# Designing a nanobody against a RelE/ParE family toxin

Our target is a type II toxin-antitoxin system RelE/ParE family toxin from Thermoplasmata.

Target sequence: MSYRVMLSEEAVAYLRKIDKAMAARIYSWIAKNLEGCTNPRRIGKALKGNHSGEWRYRVGDHRLLARIEDEVITIYNFEIGHRSNVYD

Starting nanobody, numbered sequentially like the target: QVKLQESGGGLVQPGGSLRLSCASSVPLYSISAMGWYRQAPGKQRELVAGIDYDGSTNYADSVKGRFTISRDDAKNTVFLQMNSLTTEDTAVYYCNAKVHFIDGAYHYWGQGTQVTVSS

The predicted pose of the binder on its target:
């Protein structure tokens, strides 16, 4: 059985706000590695203290927070490790 | 792929109450927004009540104070509590879900449940 990726409204809002090239890279990574996959836990790691459905992936400095249930991978939020300074 | 199933419709007298249910085939936390729409004979489908993933609600003016939308994440179900019903509330009620997949946003509809308010 294969999984489909769904994005929460919060996740979509995040992707709209970040650098467009980075957003495109994240979408491409999801399409290649998660959409239609048979084992969504082959990559990434379980979130600390939770093995029942909460998972984390990484693309660059961005961490994708996911719930995996019923053949759906839901990216419900991102953790941003973004350290860009605003000297520009 | 997202399947929605409405239930709870029926015949009710004016002033009565009904509670509609919409069961989702996917977890509600995966859904951007859900709502109830209705369509009376000869009229366009209109929004009745909506609920976003964060729990924010909105209502058509014609139902404010009488209808309440709610959700139960454990049951993957959205409800519409309809009180003080009038004949003007007679319609087919449809559940709608807005979801995001990686290729865009989509709306899914249930098949509808008939509500008839008549003495």
């Amino acid at each position: 059985m294969s999984y489909r990726v769904m994005l929460s409204e919060e996740a979509v809002a995040y992707l709209r706000k970040i650098d467009k090239a980075m957003a495109a890279r994240i979408y491409s990574w999801i399409a290649k590695n998660l959409e239609g996959c048979t084992n969504p836990r082959r990559i990434g790691k379980a979130l600390k203290g939770n093995h029942s459905g909460e998972w984390r992936y990484r693309v660059g400095d961005h961490r994708l927070l996911a719930r995996i249930e019923d053949e759906v991978i839901t990216i419900y939020n991102f953790e941003i490790g973004h350290r860009s300074n605003v000297y520009d | 792929q997202v399947k929605l199933q409405e239930s709870g419709g029926g015949l009710v007298q004016p002033g009565g109450s009904l509670r509609l249910s919409c069961a989702s085939s996917v977890p509600l936390y995966s859904i951007s927004a859900m709502g109830w729409y209705r369509q009376a004979p000869g009229k366009q489908r209109e929004l009745v009540a909506g609920i976003d993933y964060d729990g924010s609600t909105n209502y058509a003016d014609s139902v404010k104070g009488r209808f309440t939308i709610s959700r139960d994440d454990a049951k993957n179900t959205v409800f519409l509590q309809m009180n003080s019903l009038t004949t003007e509330d007679t319609a087919v009620y449809y559940c709608n879900a807005k979801v995001h997949f990686i290729d865009g946003a989509y709306h899914y509809w249930g098949q509808g449940t008939q509500v008839t308010v008549s003495s």

Every structure and every effect on binding I describe comes from computation, not experiment.

## P to N at position 27, F to D at position 101

This pair appears highly detrimental to predicted binding. In our parent sequence, the best design so far, P27 of CDR1 only grazes target E69 and D70, while F101 of CDR3 rests against target R4 and M6. The mutant has no reliable pose. Trading a ring for a small acid may cost packing, but either mutation could be responsible.

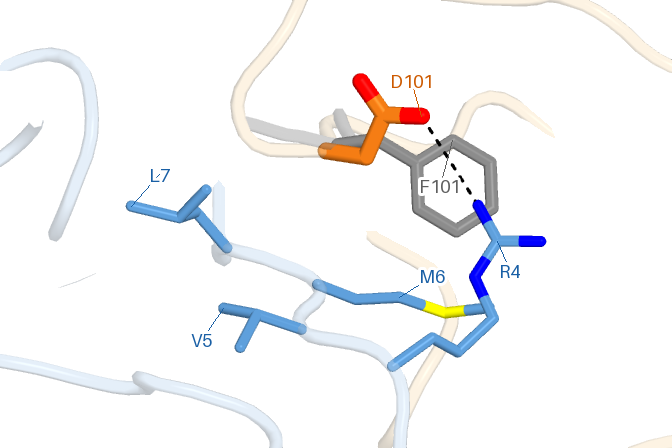
F to D at position 101 beside target R4, V5, M6 and L7, with the old side chain gray, the new one orange and target residues blue. These views use one predicted model apiece and draw its polar contacts as dashes; the text counts only contacts that most of the models share.

## P to A at position 27, Y to M at position 29, S to A at position 30, V to L at position 99

The predicted effect of these mutations is strongly detrimental. In the parent, Y29 hydrogen bonds to target E69, S30 does the same to target T74, and V99 leans on target M6. Both hydroxyls disappear here, but the model again cannot place the binder with confidence, so I cannot trace the cause.

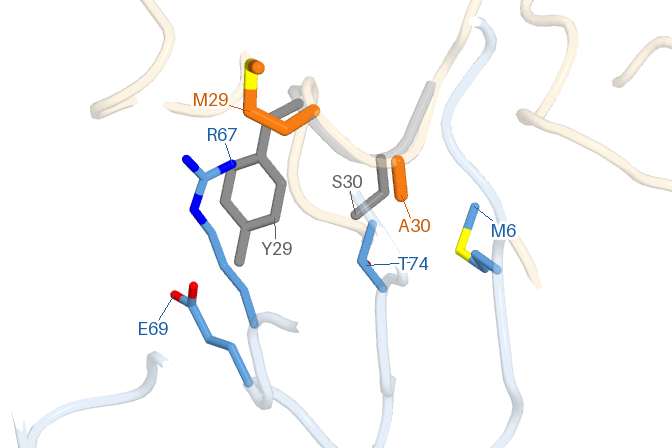
Y to M at position 29 and S to A at position 30 near target M6, R67, E69 and T74, with the mutant laid onto the parent's pose.

## F to D at position 101, I to Y at position 102

The computed outcome is a greatly destabilized complex, with no dependable pose. The parent's I102, in CDR3, nestles against target V5, A31 and E35, where tyrosine may be too bulky. However, this mutant shares D101 with the first, so the acid is also a suspect.

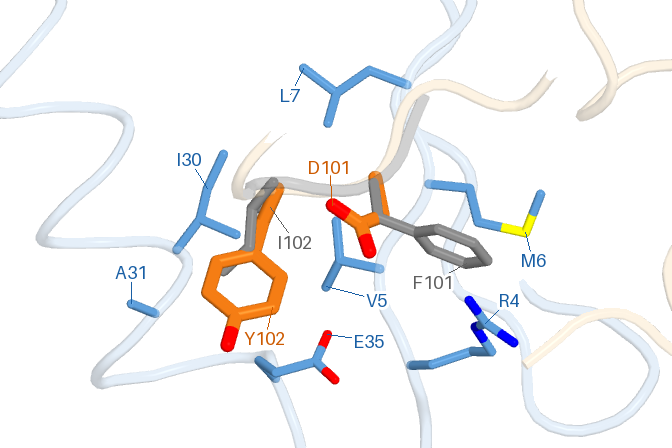
I to Y at position 102 and F to D at position 101, with target R4 through L7, I30, A31 and E35.

## S to H at position 30, D to S at position 52

My guess, from the prediction, is that this pair strengthens binding. Position 30 leaves target M6 and T74 to lie against target D70 and V72. In CDR2, D52 has no lasting contact, whereas S52 hydrogen bonds to target E10. Nearby, the binder's S32 trades its bond to target E9 for one to the backbone of target L7.

Replacing an acid with a hydroxyl plausibly suits this acidic patch, though I cannot divide the credit. Both mutations enter the parent sequence.

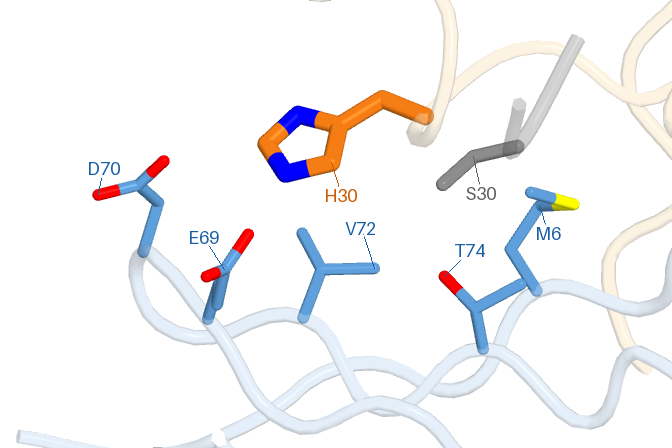
S to H at position 30, with target M6, E69, D70, V72 and T74.

## P to R at position 27, Y to L at position 29, D to N at position 54, F to K at position 101

With these four mutations, predicted binding comes out stronger than for the parent. R27 forms salt bridges with target E69 and D70, which proline hardly reaches. N54 removes a negative charge beside target E10 and adds a hydrogen bond to it. The binder's H30 and Y53 also gain bonds, to target D70 and R67 respectively.

There are apparent costs: L29 gives up the tyrosine's hydrogen bonds, and K101 swaps ring packing for a positive charge near target R4. I infer that better matching of the target's acids outweighs them. All four are carried forward as the new parent sequence.

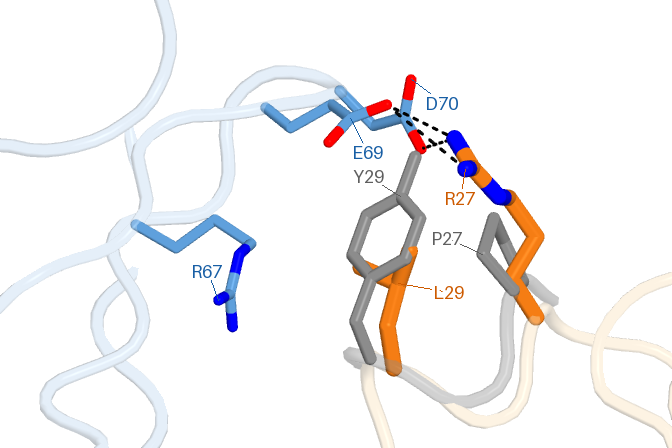
Y to L at position 29 and P to R at position 27, with target R67, E69 and D70.

## S to M at position 32, Y to H at position 53

These mutations appear very harmful to modelled binding. The parent's S32 bonds to the backbones of target L7 and E9, while M32 merely touches E9. Y53 spreads over target M6, S8, T74 and Y76 and bonds to R67, but H53 abandons that surface for target E9 and E10. The binder's N54 loses its bonds to E10 too. Perhaps methionine is too long for such a close approach, or histidine too small to replace tyrosine.

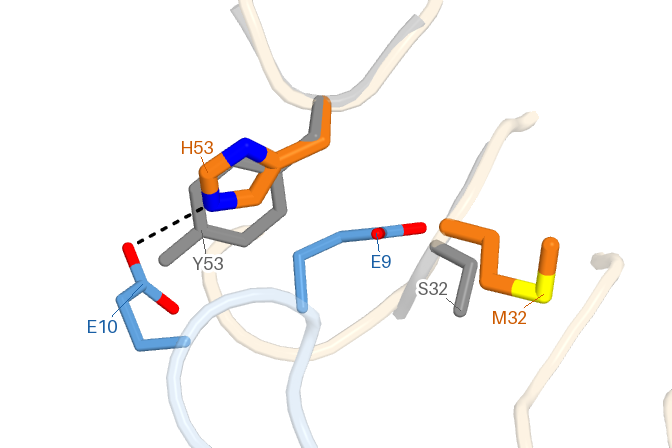
Y to H at position 53 and S to M at position 32 near target E9 and E10, with the parent laid onto the new pose.

## H to G at position 100, I to V at position 102

The effect of trimming these CDR3 side chains is predicted to be severely unfavorable. G100 keeps the backbone bond to target L7, but loses histidine's packing on target L7 and V12 and its bond to E9. The parent's I102 reaches target Y27, I30, A31 and E35, whereas valine meets only V5 and I30. Backbone pairing alone seems insufficient here.

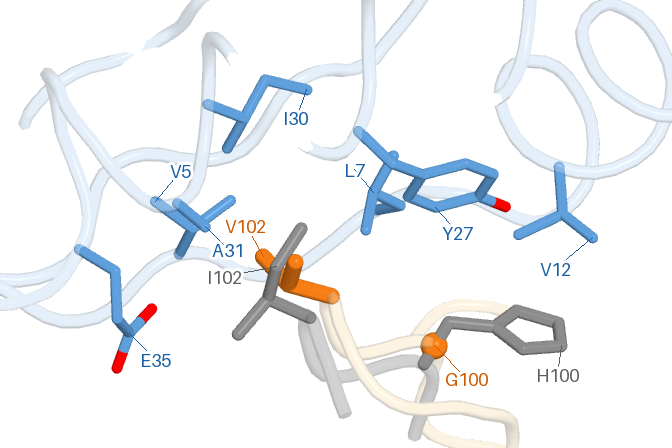
I to V at position 102 and H to G at position 100, with target V5, L7, V12, Y27, I30, A31 and E35.

## Y to F at position 53, K to I at position 101

The modelled outcome is a much less stable complex. F53 still covers target S8, T74 and Y76, but loses M6 and, lacking a hydroxyl, the bond to R67. I101 removes the like-charge pairing with target R4, yet makes little contact. Backbone bonds from the binder's S32 and N54 to target E9 and E10 also go. The hydroxyl may matter, although this pair cannot establish that.

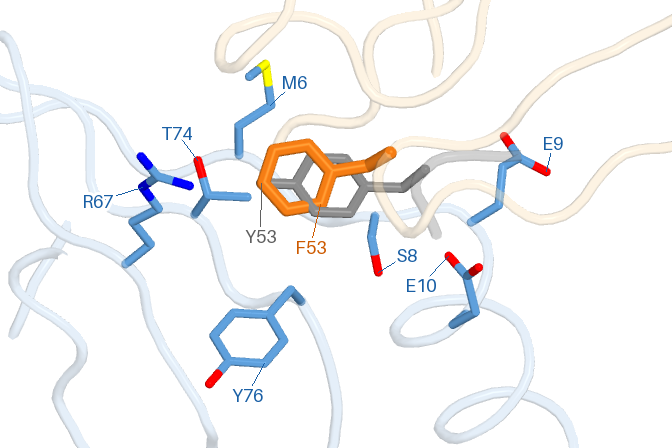
Y to F at position 53, with target M6, S8, E9, E10, R67, T74 and Y76.

## R to W at position 27, H to T at position 30, S to T at position 52, H to Y at position 100

I expect this set to weaken binding. W27 exchanges the salt bridges for packing on target R67, T74 and Y76. T30 turns from target D70 to M6 and T74, T52 lets go of target E10, and Y100 keeps its packing but no longer bonds to target E9. The pose shifts, and the new packing apparently fails to repay the lost contacts with acids.

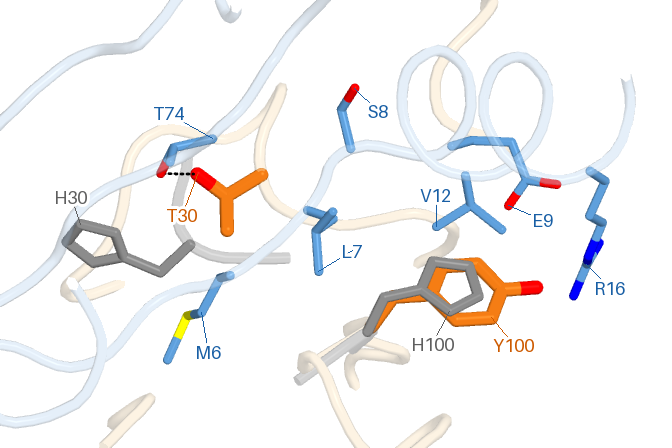
H to Y at position 100 and H to T at position 30, with target M6 through E9, V12, R16 and T74.

## S to T at position 32, N to S at position 54

With this conservative pair, computed binding comes out far weaker than for the parent. T32 retains the bond to target L7 but loses the backbone pairing with E9. S54 keeps just one of asparagine's bonds to target E10. The binder's S52 and H100 also lose their bonds to E10 and E9, suggesting a network sensitive to small changes in shape.

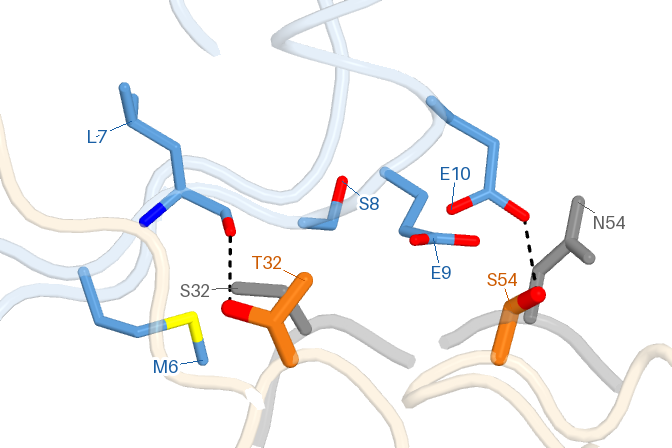
S to T at position 32 and N to S at position 54, with target M6 through E10.

## R to P at position 27, L to Y at position 29, H to R at position 30, S to T at position 52

This combination appears detrimental to predicted binding. P27 forfeits the salt bridges, although Y29 bonds to target D70. R30 touches target V72 without pairing with either nearby acid, so positive charge probably needs the right placement. T52 again lacks serine's bond to target E10, resting against E9 instead.

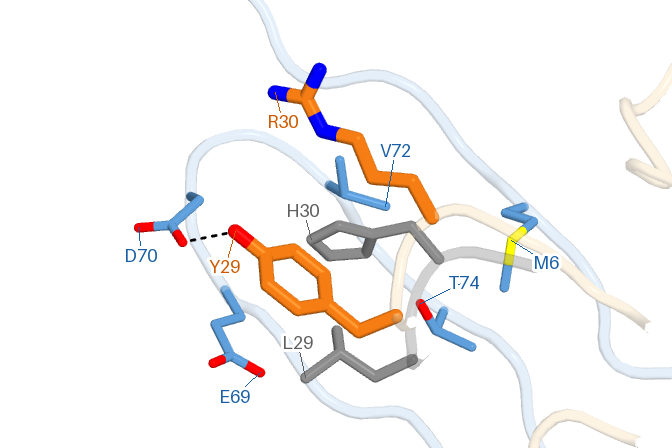
H to R at position 30 and L to Y at position 29, with target M6, E69, D70, V72 and T74.

## A to S at position 33, K to Y at position 98

The computed effect of this pair is sharply negative. A33 in CDR1 and K98 in CDR3 both press against target E9, the lysine forming a salt bridge. Neither replacement holds a contact, and the binder's R27 and H30 lose target D70. Leaving E9 without its countercharge is one plausible cause.

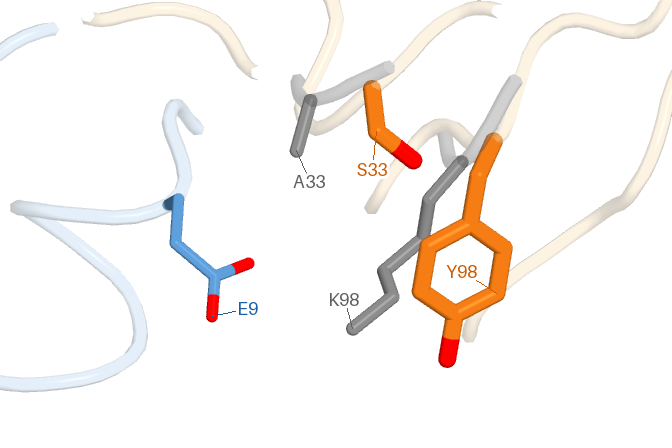
K to Y at position 98 and A to S at position 33, beside target E9.

## I to T at position 31, Y to K at position 53

The predicted outcome is substantial destabilization. I31 in CDR1 only brushes target M6, while T31 gains contact with target S8 and a backbone bond to E9. But K53 leaves the tyrosine's broad footprint and touches only target E9. The pose moves, and the binder's R27 and H30 release target D70. A flexible lysine seems a poor substitute for the ring.

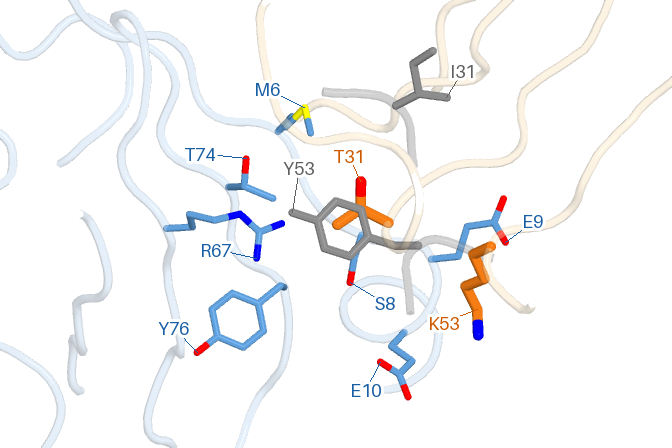
Y to K at position 53 and I to T at position 31, with target M6, S8, E9, E10, R67, T74 and Y76.

## R to P at position 27, L to Y at position 29, H to I at position 100, K to F at position 101

My reading of the prediction is that these mutations weaken binding. Y29 regains its bonds to target E69 and D70, and F101 its packing on target R4 and M6. However, P27 cannot form salt bridges, and I100 keeps contact with target L7 and V12 but cannot supply histidine's bond to E9. The restored aromatics apparently do not compensate.

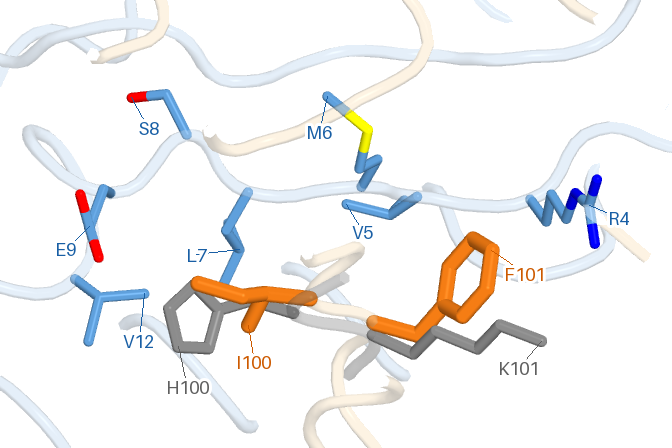
H to I at position 100 and K to F at position 101, with target R4 through E9 and V12.

## R to I at position 27, N to Y at position 54

With these mutations, modelled binding falls far below the parent's. I27 touches target E69 without a salt bridge, and Y54 loses all steady contact with target E10. The binder's H30 and Y53 lose their hydrogen bonds too. Both acidic patches give up polar partners, which may explain the large drop.

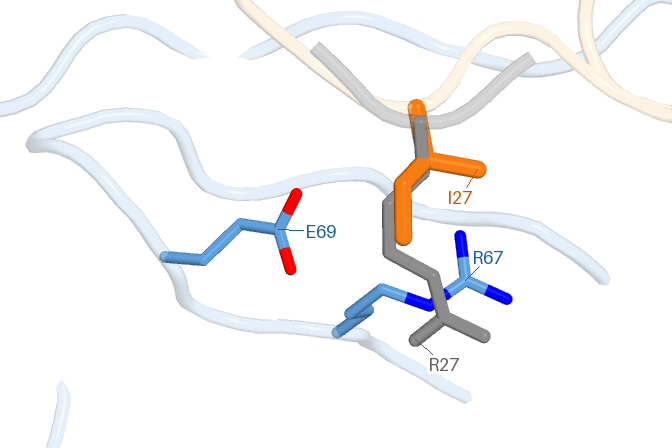
R to I at position 27 near target R67 and E69, with the parent laid onto the new pose.

## S to R at position 32, I to V at position 102

This pair appears markedly detrimental to predicted binding. R32 gains a salt bridge with target E9 but sacrifices serine's bonds to the target backbone. V102 again reaches only target V5 and I30. The new charge pair evidently cannot offset the lost fit.

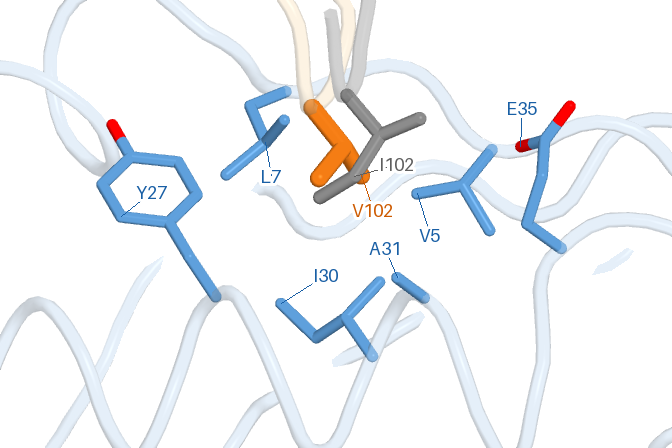
I to V at position 102, with target V5, L7, Y27, I30, A31 and E35.

## What this target wants from a binder

Our best design is the fifth mutant, carrying R27, L29, H30, S52, N54 and K101. Its modelled interface is confident, and it is predicted to bind far better than the starting nanobody.

Final sequence: QVKLQESGGGLVQPGGSLRLSCASSVRLLHISAMGWYRQAPGKQRELVAGISYNGSTNYADSVKGRFTISRDDAKNTVFLQMNSLTTEDTAVYYCNAKVHKIDGAYHYWGQGTQVTVSS

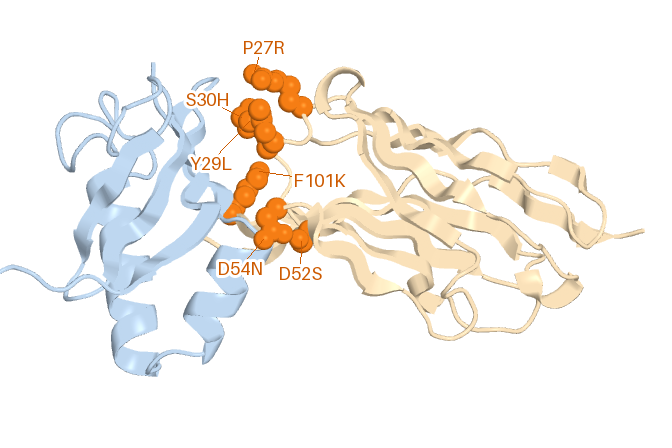
The final complex, with the target pale blue, the binder pale orange and side chains that differ from the start as orange spheres.

Because mutations always come in groups, these preferences are inferences. The predictions favor well-placed partners for the target's acids: binder R27 and H30 at target E69 and D70, binder K98 and H100 at target E9, and neutral, polar S52 and N54 at target E10.

They also favor a small serine at binder position 32, which joins H100 in bonding to the target backbone. Tyrosine at position 53 covers the surface around target M6 and Y76 while bonding to R67, and isoleucine at position 102 fits against the helix bearing target Y27, I30 and A31. The binder's L29 and K101 contribute little visible contact and may simply be passengers.

The predictions argue against acids facing target E10, aspartate at binder position 101, larger side chains at position 32, and shrinking position 100 to glycine or 102 to valine. They also discourage trading the polar partners of the target's acids for hydrophobic bulk.